# A nanobody interface on plant glucose-1-phosphate adenylyltransferase

A leucine in a loop near the end of the target chain was the most distinctive residue of this site, because side chains from every CDR of the starting nanobody converged on it. The target was glucose-1-phosphate adenylyltransferase from green plants, and the sequence may represent a single domain. All structures and binding outcomes here came from computation, not experiment.

Target sequence: MGADYYETEADKRFLAAKGSVPIGIGRNSHIKRAIVDKNARIGENVKIINSDNVQEAARETQGYFIKSGIVTVIKDALIPSGTVI

Starting nanobody: EVQLQASGGGLVQAGGSLRLSCAASGRTSSIVVMAWFRQAPGKEREFVTAIEVKGSLTSYTDSVKGRFTISRDNAKNTVYLEMNSLKPEDTAVYYCATVTVIGVFRVTNLGAWDYWGQGTQVTVSS

Here is the predicted structure of the unmutated complex.
């Protein structure tokens, strides 16, 4: 499985401090309770925070889905800079 | 409406280089992402690379990483594809495309791309 899980913003900052910044995630992005495929590309200043607390969403044709409140960004998805999910 | 004009194709020997251009006109302020696709004879049109117009995000299909570079000139509403270390397998008609809708999409979903240019032929001989 070529995906990384992000529970909090601290998880992302911890990975960056170790020099393990994931390829495909732009700077200043805030990713919370999400799984991101390594072949997805996420722009700068993106927030994946599920602010509406959506539990289930079938958006696979768009490149993501939500299950049990967790956003999964799948292969070949592109999330332009400034996007909020 | 957005209109796209792709140019710069030609015949080149393996190992050579080419630079393609895609000039956008019309409602260019609506463009979010621009991309290059290619279609070889008898094959489906496939994603090559994409670039954000207002941002730093780029994406490349695996077979071109390290050899192709996408860039943009926002003053001219133009994206470029610098192709180096060309292989016979790169032979195809190259198309540029845009997305004008804000949101998540899959680059390989041809239906997600709102506007397409006419293609430019790239032929790489052995």
């Amino acid at each position: 499985m070529g995906a990384d899980y992000y529970e909090t913003e601290a998880d992302k900052r911890f990975l960056a401090a170790k020099g393990s910044v994931p390829i495909g995630i732009g700077r200043n992005s805030h990713i919370k309770r999400a799984i991101v495929d390594k072949n997805a590309r996420i722009g700068e200043n993106v927030k994946i925070i599920n602010s509406d607390n959506v539990q289930e969403a079938a958006r696979e044709t768009q490149g993501y889905f939500i299950k049990s409140g967790i956003v999964t960004v799948i292969k070949d998805a592109l999330i332009p800079s400034g996007t909020v999910i | 409406e957005v209109q796209l004009q792709a140019s710069g194709g030609g015949l080149v020997q393996a190992g050579g280089s080419l630079r393609l251009s895609c000039a956008a006109s019309g409602r260019t302020s609506s463009i979010v992402v621009m991309a290059w696709f290619r279609q070889a004879p008898g094959k489906e049109r496939e994603f090559v690379t994409a670039i954000e117009v207002k941002g730093s995000l780029t994406s490349y299909t695996d077979s071109v990483k390290g050899r192709f570079t996408i860039s943009r000139d926002n003053a001219k509403n133009t994206v470029y594809l610098e192709m180096n270390s060309l292989k016979p397998e790169d032979t195809a008609v190259y198309y540029c495309a845009t997305v004008t809708v804000i949101g998540v999409f899959r680059v390989t979903n041809l239906g997600a791309w709102d506007y397409w240019g006419q293609g430019t032929q790239v032929t790489v001989s052995s």

Residues were numbered sequentially along each chain, not by an antibody scheme. The leucine was target Leu78. The nanobody's CDR3 ran alongside it, forming backbone hydrogen bonds with target Gln62, Asp76 and Leu78, while CDR2 reached target Arg41 to Glu44 and Ser81. Each round mutated the nanobody and compared the result with the parent, meaning the best design up to that point.

## The CDR3 and CDR2 contacts

Round 1 combined V104I, F105P and R106K, which were predicted to be severely damaging. No reliable pose was obtained. In the parent, Phe105 made backbone hydrogen bonds with target Gln62 and Leu78, and Arg106 formed a salt bridge with target Asp76. Proline lacks an amide hydrogen and could have disrupted that backbone pairing, although its effect was not isolated.

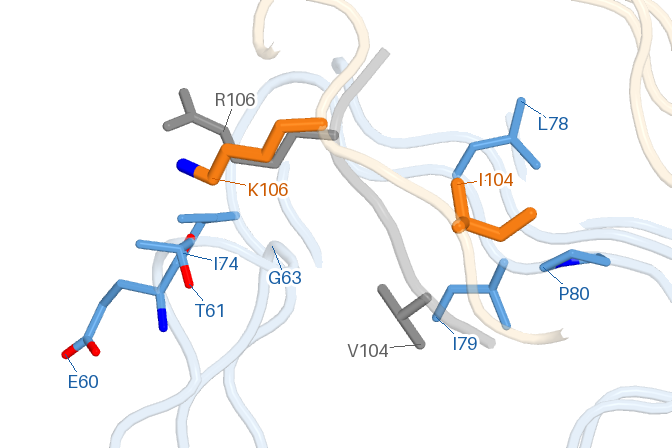
R106K and V104I overlaid on the parent's pose near target Gly63, Ile74 and Ile79, with old side chains gray, new ones orange and target residues blue. Only one of the repeated predictions is pictured each time, with dashes for its possible hydrogen bonds; the discussion ignores those that don't recur across predictions.

In round 2, E52L and L57D were also predicted to do severe damage, leaving the complex poorly defined. The parent's Glu52 had hydrogen-bonded to target Ser81, which a leucine side chain cannot do. Its Leu57 had rested against target Arg41, Ile42, Gly43 and Leu78, where burying the charge of an aspartate would probably be costly.

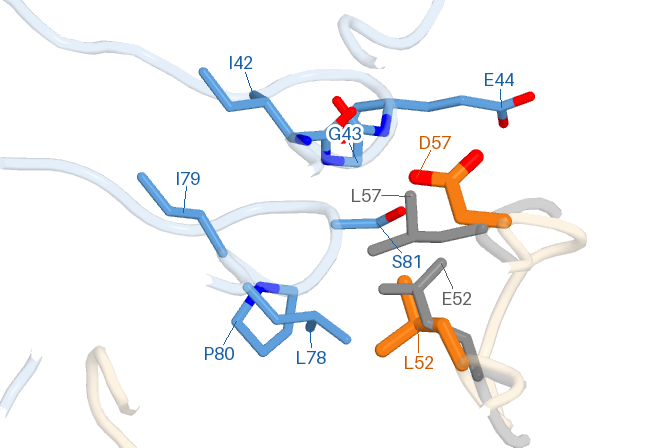
L57D and E52L overlaid on the parent's pose, with target Ile42, Leu78 and Ser81.

Round 3 tested S59Q, which was predicted to be tolerated, with essentially no change. Serine had only grazed target Arg41, whereas the longer glutamine lay against it and hydrogen-bonded to the backbone of target Asn39. These contacts brought no clear gain, and the parent was kept.

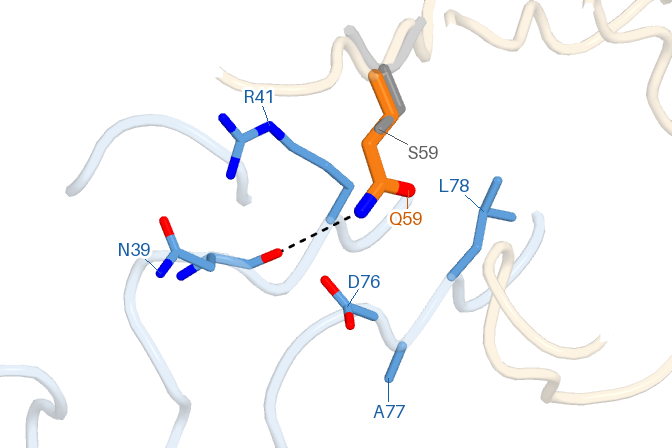
S59Q beside target Asn39 and Arg41.

For round 4, the prediction for L57F, V104N and T108N was severe damage. The variant could not be placed with confidence. It had put a bulkier ring at position 57, a polar amide where Val104 met target Gly63, Tyr64, Ile79 and Ile85, and another amide where Thr108 met target Asp76. Any of these could have spoiled the fit.

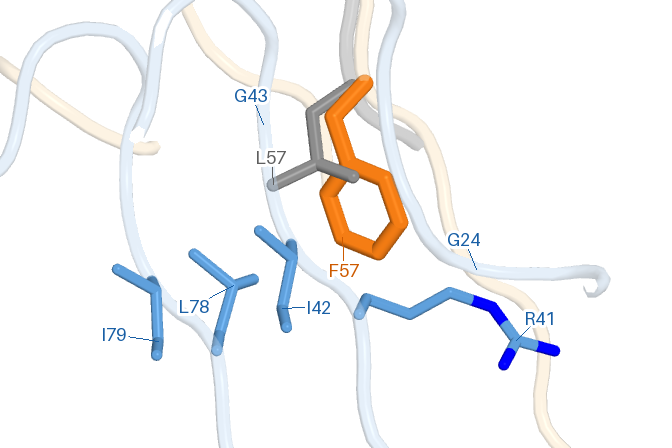
L57F overlaid on the parent's pose, near target Arg41, Ile42 and Leu78.

Round 5 introduced V33M, F105M and R106G, a set predicted to be highly damaging. No dependable model emerged. Nanobody Val33 and Phe105 had both touched target Leu78, and flexible methionines may have been poor substitutes for their more rigid shapes. Glycine at 106 also removed the side chain that had covered target Gly63 and Ile74.

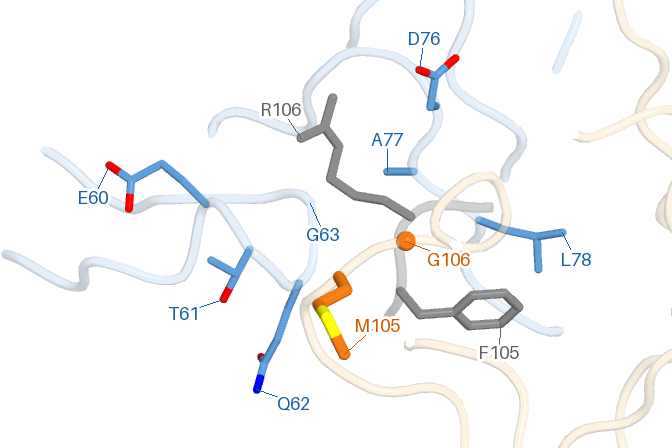
R106G and F105M overlaid on the parent's pose, with target Gln62, Asp76 and Leu78.

S56Y, L57A and R106S, in round 6, were likewise predicted to be severely damaging. The binding mode became uncertain. Shortening Leu57 and Arg106 took contact surface from CDR2 and CDR3 at once, and tyrosine replaced the serine that had hydrogen-bonded to target Glu44. Their separate effects could not be distinguished.

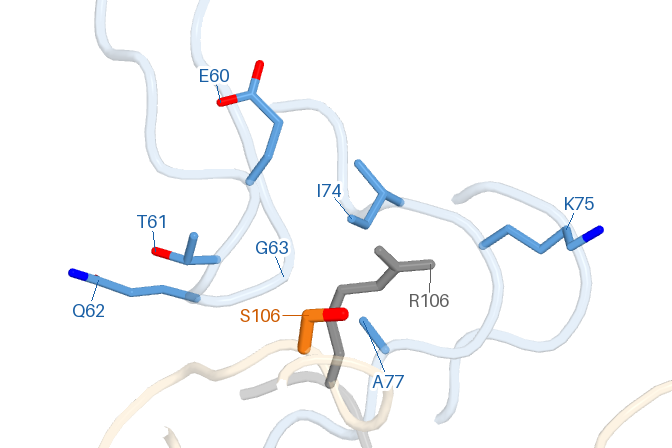
R106S near target Gly63, Ile74 and Lys75.

Round 7 paired S56G with F105W and was predicted to be strongly damaging. The pose was again unreliable. Glycine could not supply the hydroxyl that had bonded to target Glu44, and tryptophan may have been too large for the place Phe105 occupied against target Leu78.

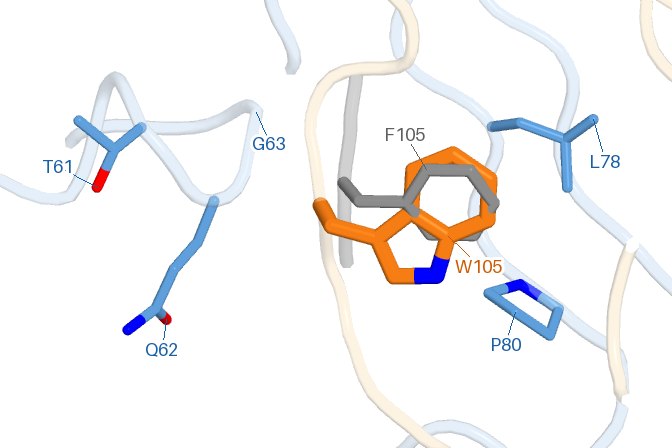
F105W with target Gln62, Leu78 and Pro80.

## Position 104 and the edges of the interface

In round 8, G103V with N109D was predicted to be damaging. Nanobody position 103 made only glancing contact with target Leu78 and Pro80 both before and after, as did position 109 with target Thr61. The contacts therefore did not explain the loss.

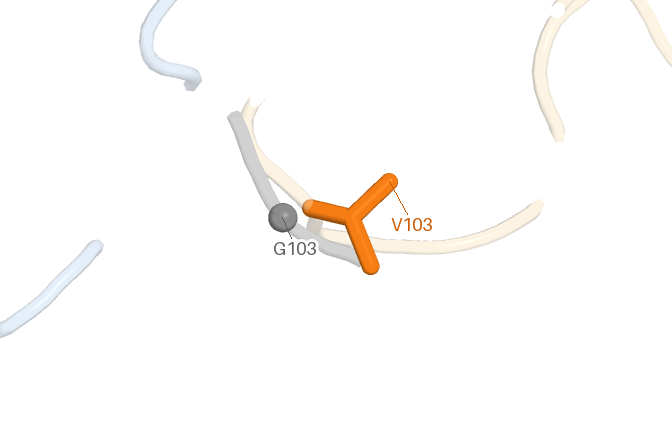
G103V, with no target residue close enough to be drawn.

Round 9 made the single mutation V104S, predicted to be severely damaging to this parent. No trustworthy pose remained. Serine gave up much of the nonpolar surface that Val104 had presented to target Tyr64, Ile79 and Ile85, and the rest of this interface apparently could not compensate.

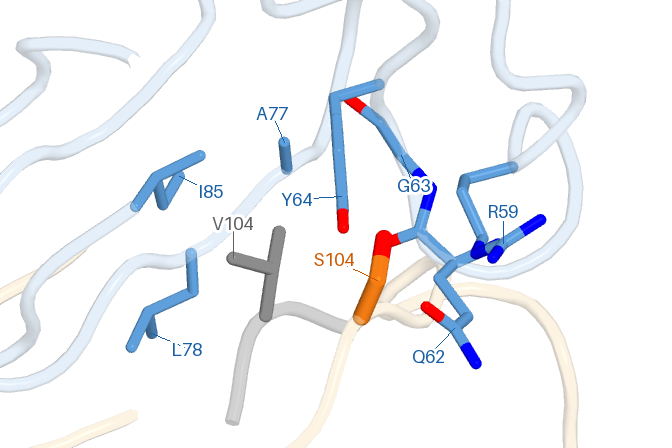
V104S overlaid on the parent's pose, near target Gln62, Tyr64 and Ile85.

S56F, in round 10, was predicted to be tolerated, leaving the design about level with the parent. The hydrogen bond to target Glu44 gave way to contact between the ring and that same residue. The bond thus appeared replaceable, but the mutation was not carried forward.

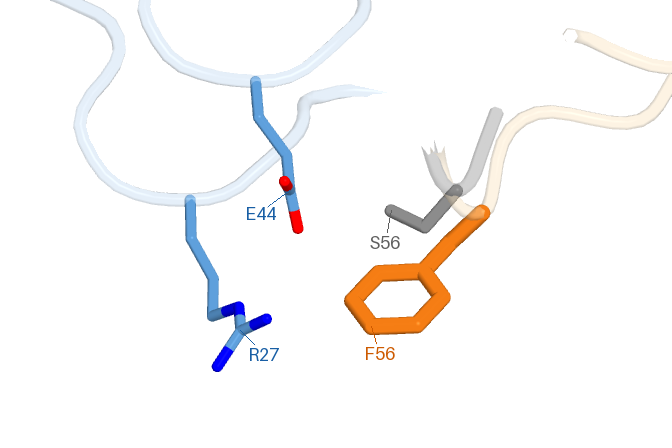
S56F beside target Arg27 and Glu44.

Round 11 brought together L57A and N109D, and the pair was predicted to be damaging. The complex could not be modelled reliably. Alanine was probably too short to reproduce the contacts of Leu57 with target Arg41, Ile42 and Leu78. Since the parent's Asn109 had hardly met the target, the truncation was the likelier cause, though it was not tested alone.

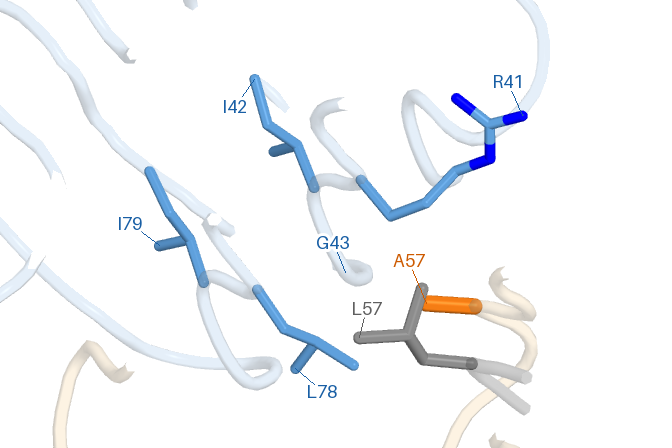
L57A near target Arg41, Ile42 and Leu78.

Severe damage was predicted for round 12, which comprised G103L, F105Y and R106G. No convincing pose was found. The mutations added bulk at 103, put a hydroxyl on the ring next to target Leu78, and removed the side chain that had reached target Ile74 and Asp76. Blame could not be assigned among them.

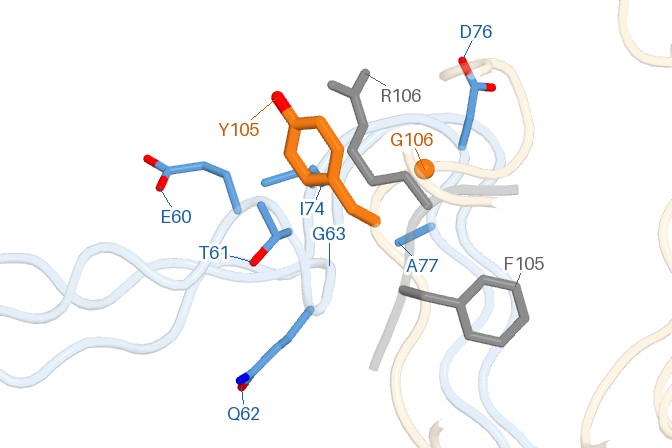
F105Y and R106G with target Gln62, Ile74 and Asp76.

In round 13, E52L, T58N and G103T were predicted to be very damaging. The nanobody's placement was unresolved. The parent's Thr58 and Gly103 had made only marginal contact, whereas Glu52 had hydrogen-bonded to target Ser81. As in round 2, losing those bonds was a plausible but unproven explanation.

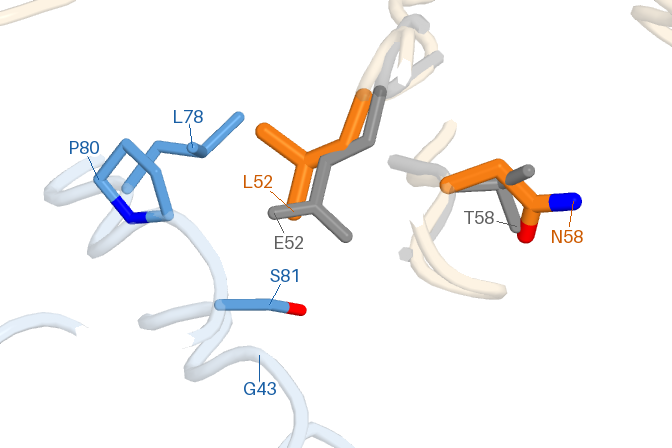
E52L and T58N overlaid on the parent's pose, near target Leu78, Pro80 and Ser81.

## Positions 104 to 106 and the CDR2 flank

Round 14 combined S59Q with R106L, which together were predicted to be advantageous and gave a new parent. Gln59 again met target Asn39 and Arg41. Leu106 gave up the salt bridge but lay against target Thr61, Gly63, Ile74, Asp76 and Ala77. Because S59Q alone had made no difference, the gain probably came from leucine, by itself or in concert with glutamine. A compact nonpolar side chain seemed to suit this patch better than a long, charged one.

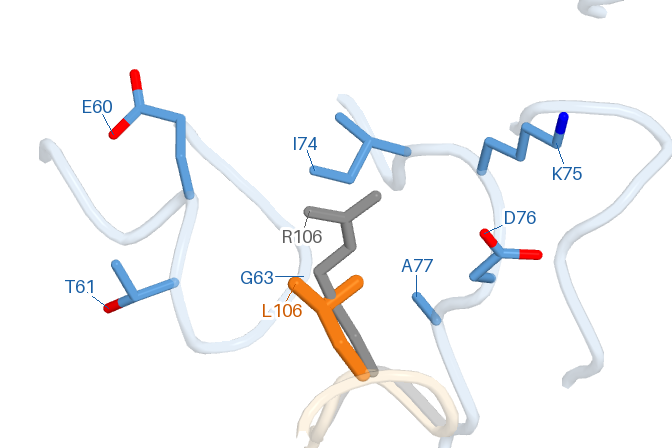
R106L among target Thr61, Gly63, Ile74, Asp76 and Ala77.

In round 15, F105S on this new parent was predicted to be severely damaging. No credible pose survived. Serine could in principle make the same backbone hydrogen bonds, so the result suggested that the phenyl ring against target Leu78 was needed to hold the loop in place.

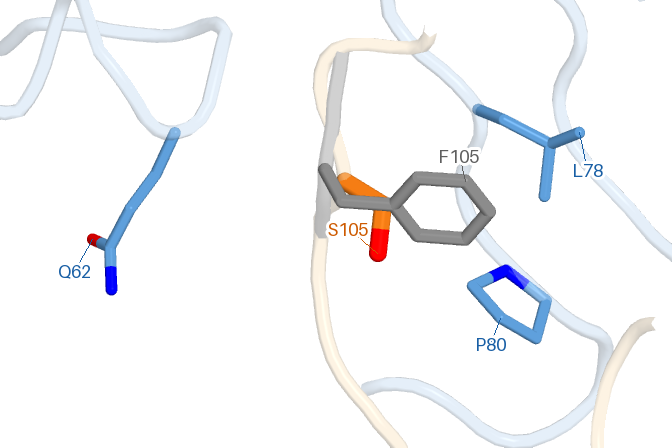
F105S near target Gln62, Leu78 and Pro80.

Round 16 tested F105W alone, and it too was predicted to be highly damaging. Tryptophan kept the backbone bond to target Leu78 and reached target Pro80, but the backbone bond to target Gln62 was lost. Nanobody Leu106 also came away from target Ile74 and Ala77. The larger ring appeared to displace the neighbouring part of CDR3.

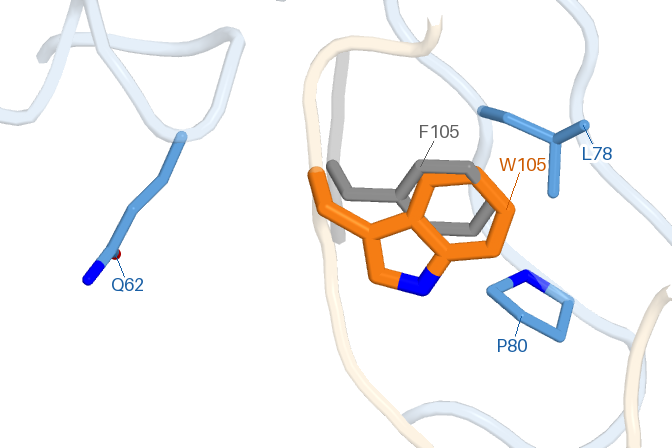
F105W beside target Gln62, Leu78 and Pro80.

Round 17 returned to V104S, which this time was predicted to be advantageous and was carried forward. Serine hydrogen-bonded to the backbone of target Gln62 and still touched target Ile79, but no longer met target Gly63, Tyr64 or Ile85. Nanobody Val32 lost contact with target Pro80, as did Leu106 with target Asp76. The parent differed from that of round 9 only by Gln59 and Leu106, which may have steadied the pose enough for a hydrogen bond to outweigh the lost packing.

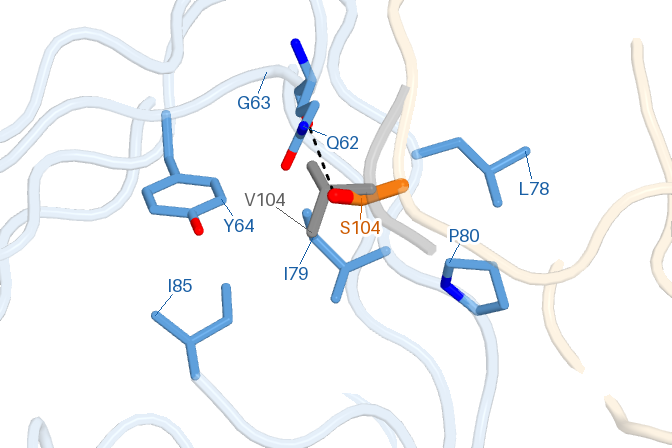
V104S with target Gln62, Tyr64, Ile79 and Ile85.

G55S, G103E and N109D made up round 18 and were predicted to be advantageous, so this variant became the parent. Ser55 settled against target Gly43 and Glu44, while Glu103 stayed marginal and Asp109 had no persistent contact. Nanobody Lys54 gained contact with target Ser81, and Val32 regained target Pro80. Nanobody Leu57 left target Arg41 and Ile42 and met Ile25, and Ser56 lost its bond to target Glu44. A reseating of CDR2 may have underlain the gain, but no mutation could be credited individually.

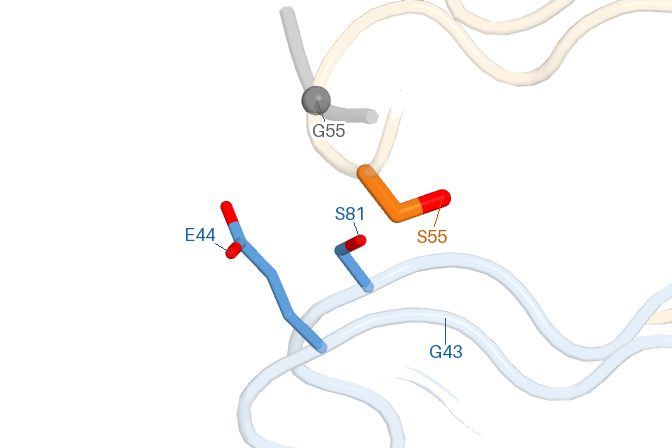
G55S near target Gly43, Glu44 and Ser81.

Round 19 tested L106F, for which severe damage was predicted. Phenylalanine kept the leucine's contacts with target Gly63, Ile74 and Ala77 and added Glu60, Thr61 and Asp76, while nanobody Glu52 newly touched target Leu78. These additions did not explain the loss, although a rigid ring beside acidic residues may have fitted less well than leucine.

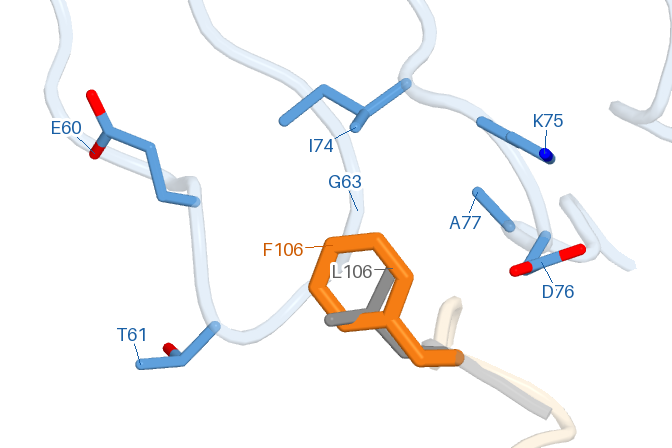
L106F among target Glu60, Thr61, Ile74 and Asp76.

## The whole interface

The best design was that of round 18, carrying G55S, S59Q, G103E, V104S, R106L and N109D. Its interface was modelled with confidence, and it was predicted to be far better than the starting nanobody.

Final nanobody: EVQLQASGGGLVQAGGSLRLSCAASGRTSSIVVMAWFRQAPGKEREFVTAIEVKSSLTQYTDSVKGRFTISRDNAKNTVYLEMNSLKPEDTAVYYCATVTVIESFLVTDLGAWDYWGQGTQVTVSS

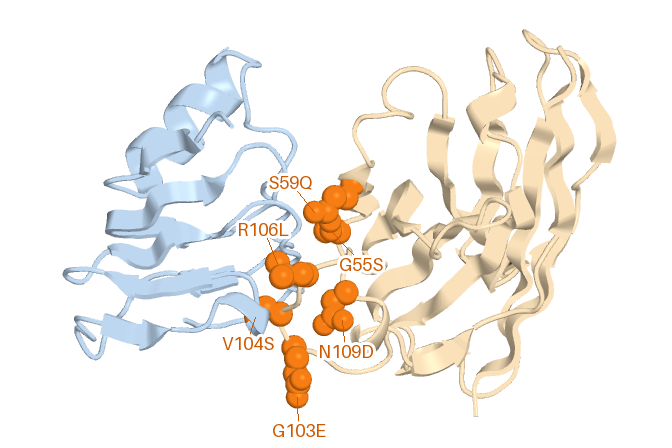
The final complex, with the target pale blue, the nanobody pale orange and the side chains that differ from the start shown as orange spheres.

The predictions favored a CDR3 whose backbone paired with target Gln62, Asp76 and Leu78 through nanobody Phe105 and Val107, with Val33, Phe105 and Val107 supplying nonpolar contact around target Leu78. Position 105 called for phenylalanine, since both serine and tryptophan were predicted to be damaging on their own. At 106, a medium-sized aliphatic side chain over target Gly63, Ile74 and Ala77 was preferred, and the salt bridge was dispensable. At 104, a small hydroxyl-bearing residue bonding to target Gln62 was favored, but only once Gln59 and Leu106 were present.

In CDR2, the predictions supported keeping Glu52 as a hydrogen-bond partner for target Ser81 and leucine at 57, although neither was mutated in isolation. Glutamine at 59 fitted beside target Asn39 and Arg41, and position 56 accepted an aromatic ring. The changes the predictions disfavored most clearly were shrinking or enlarging the side chain at 105 and putting phenylalanine at 106, where extra contacts did not translate into better predicted binding.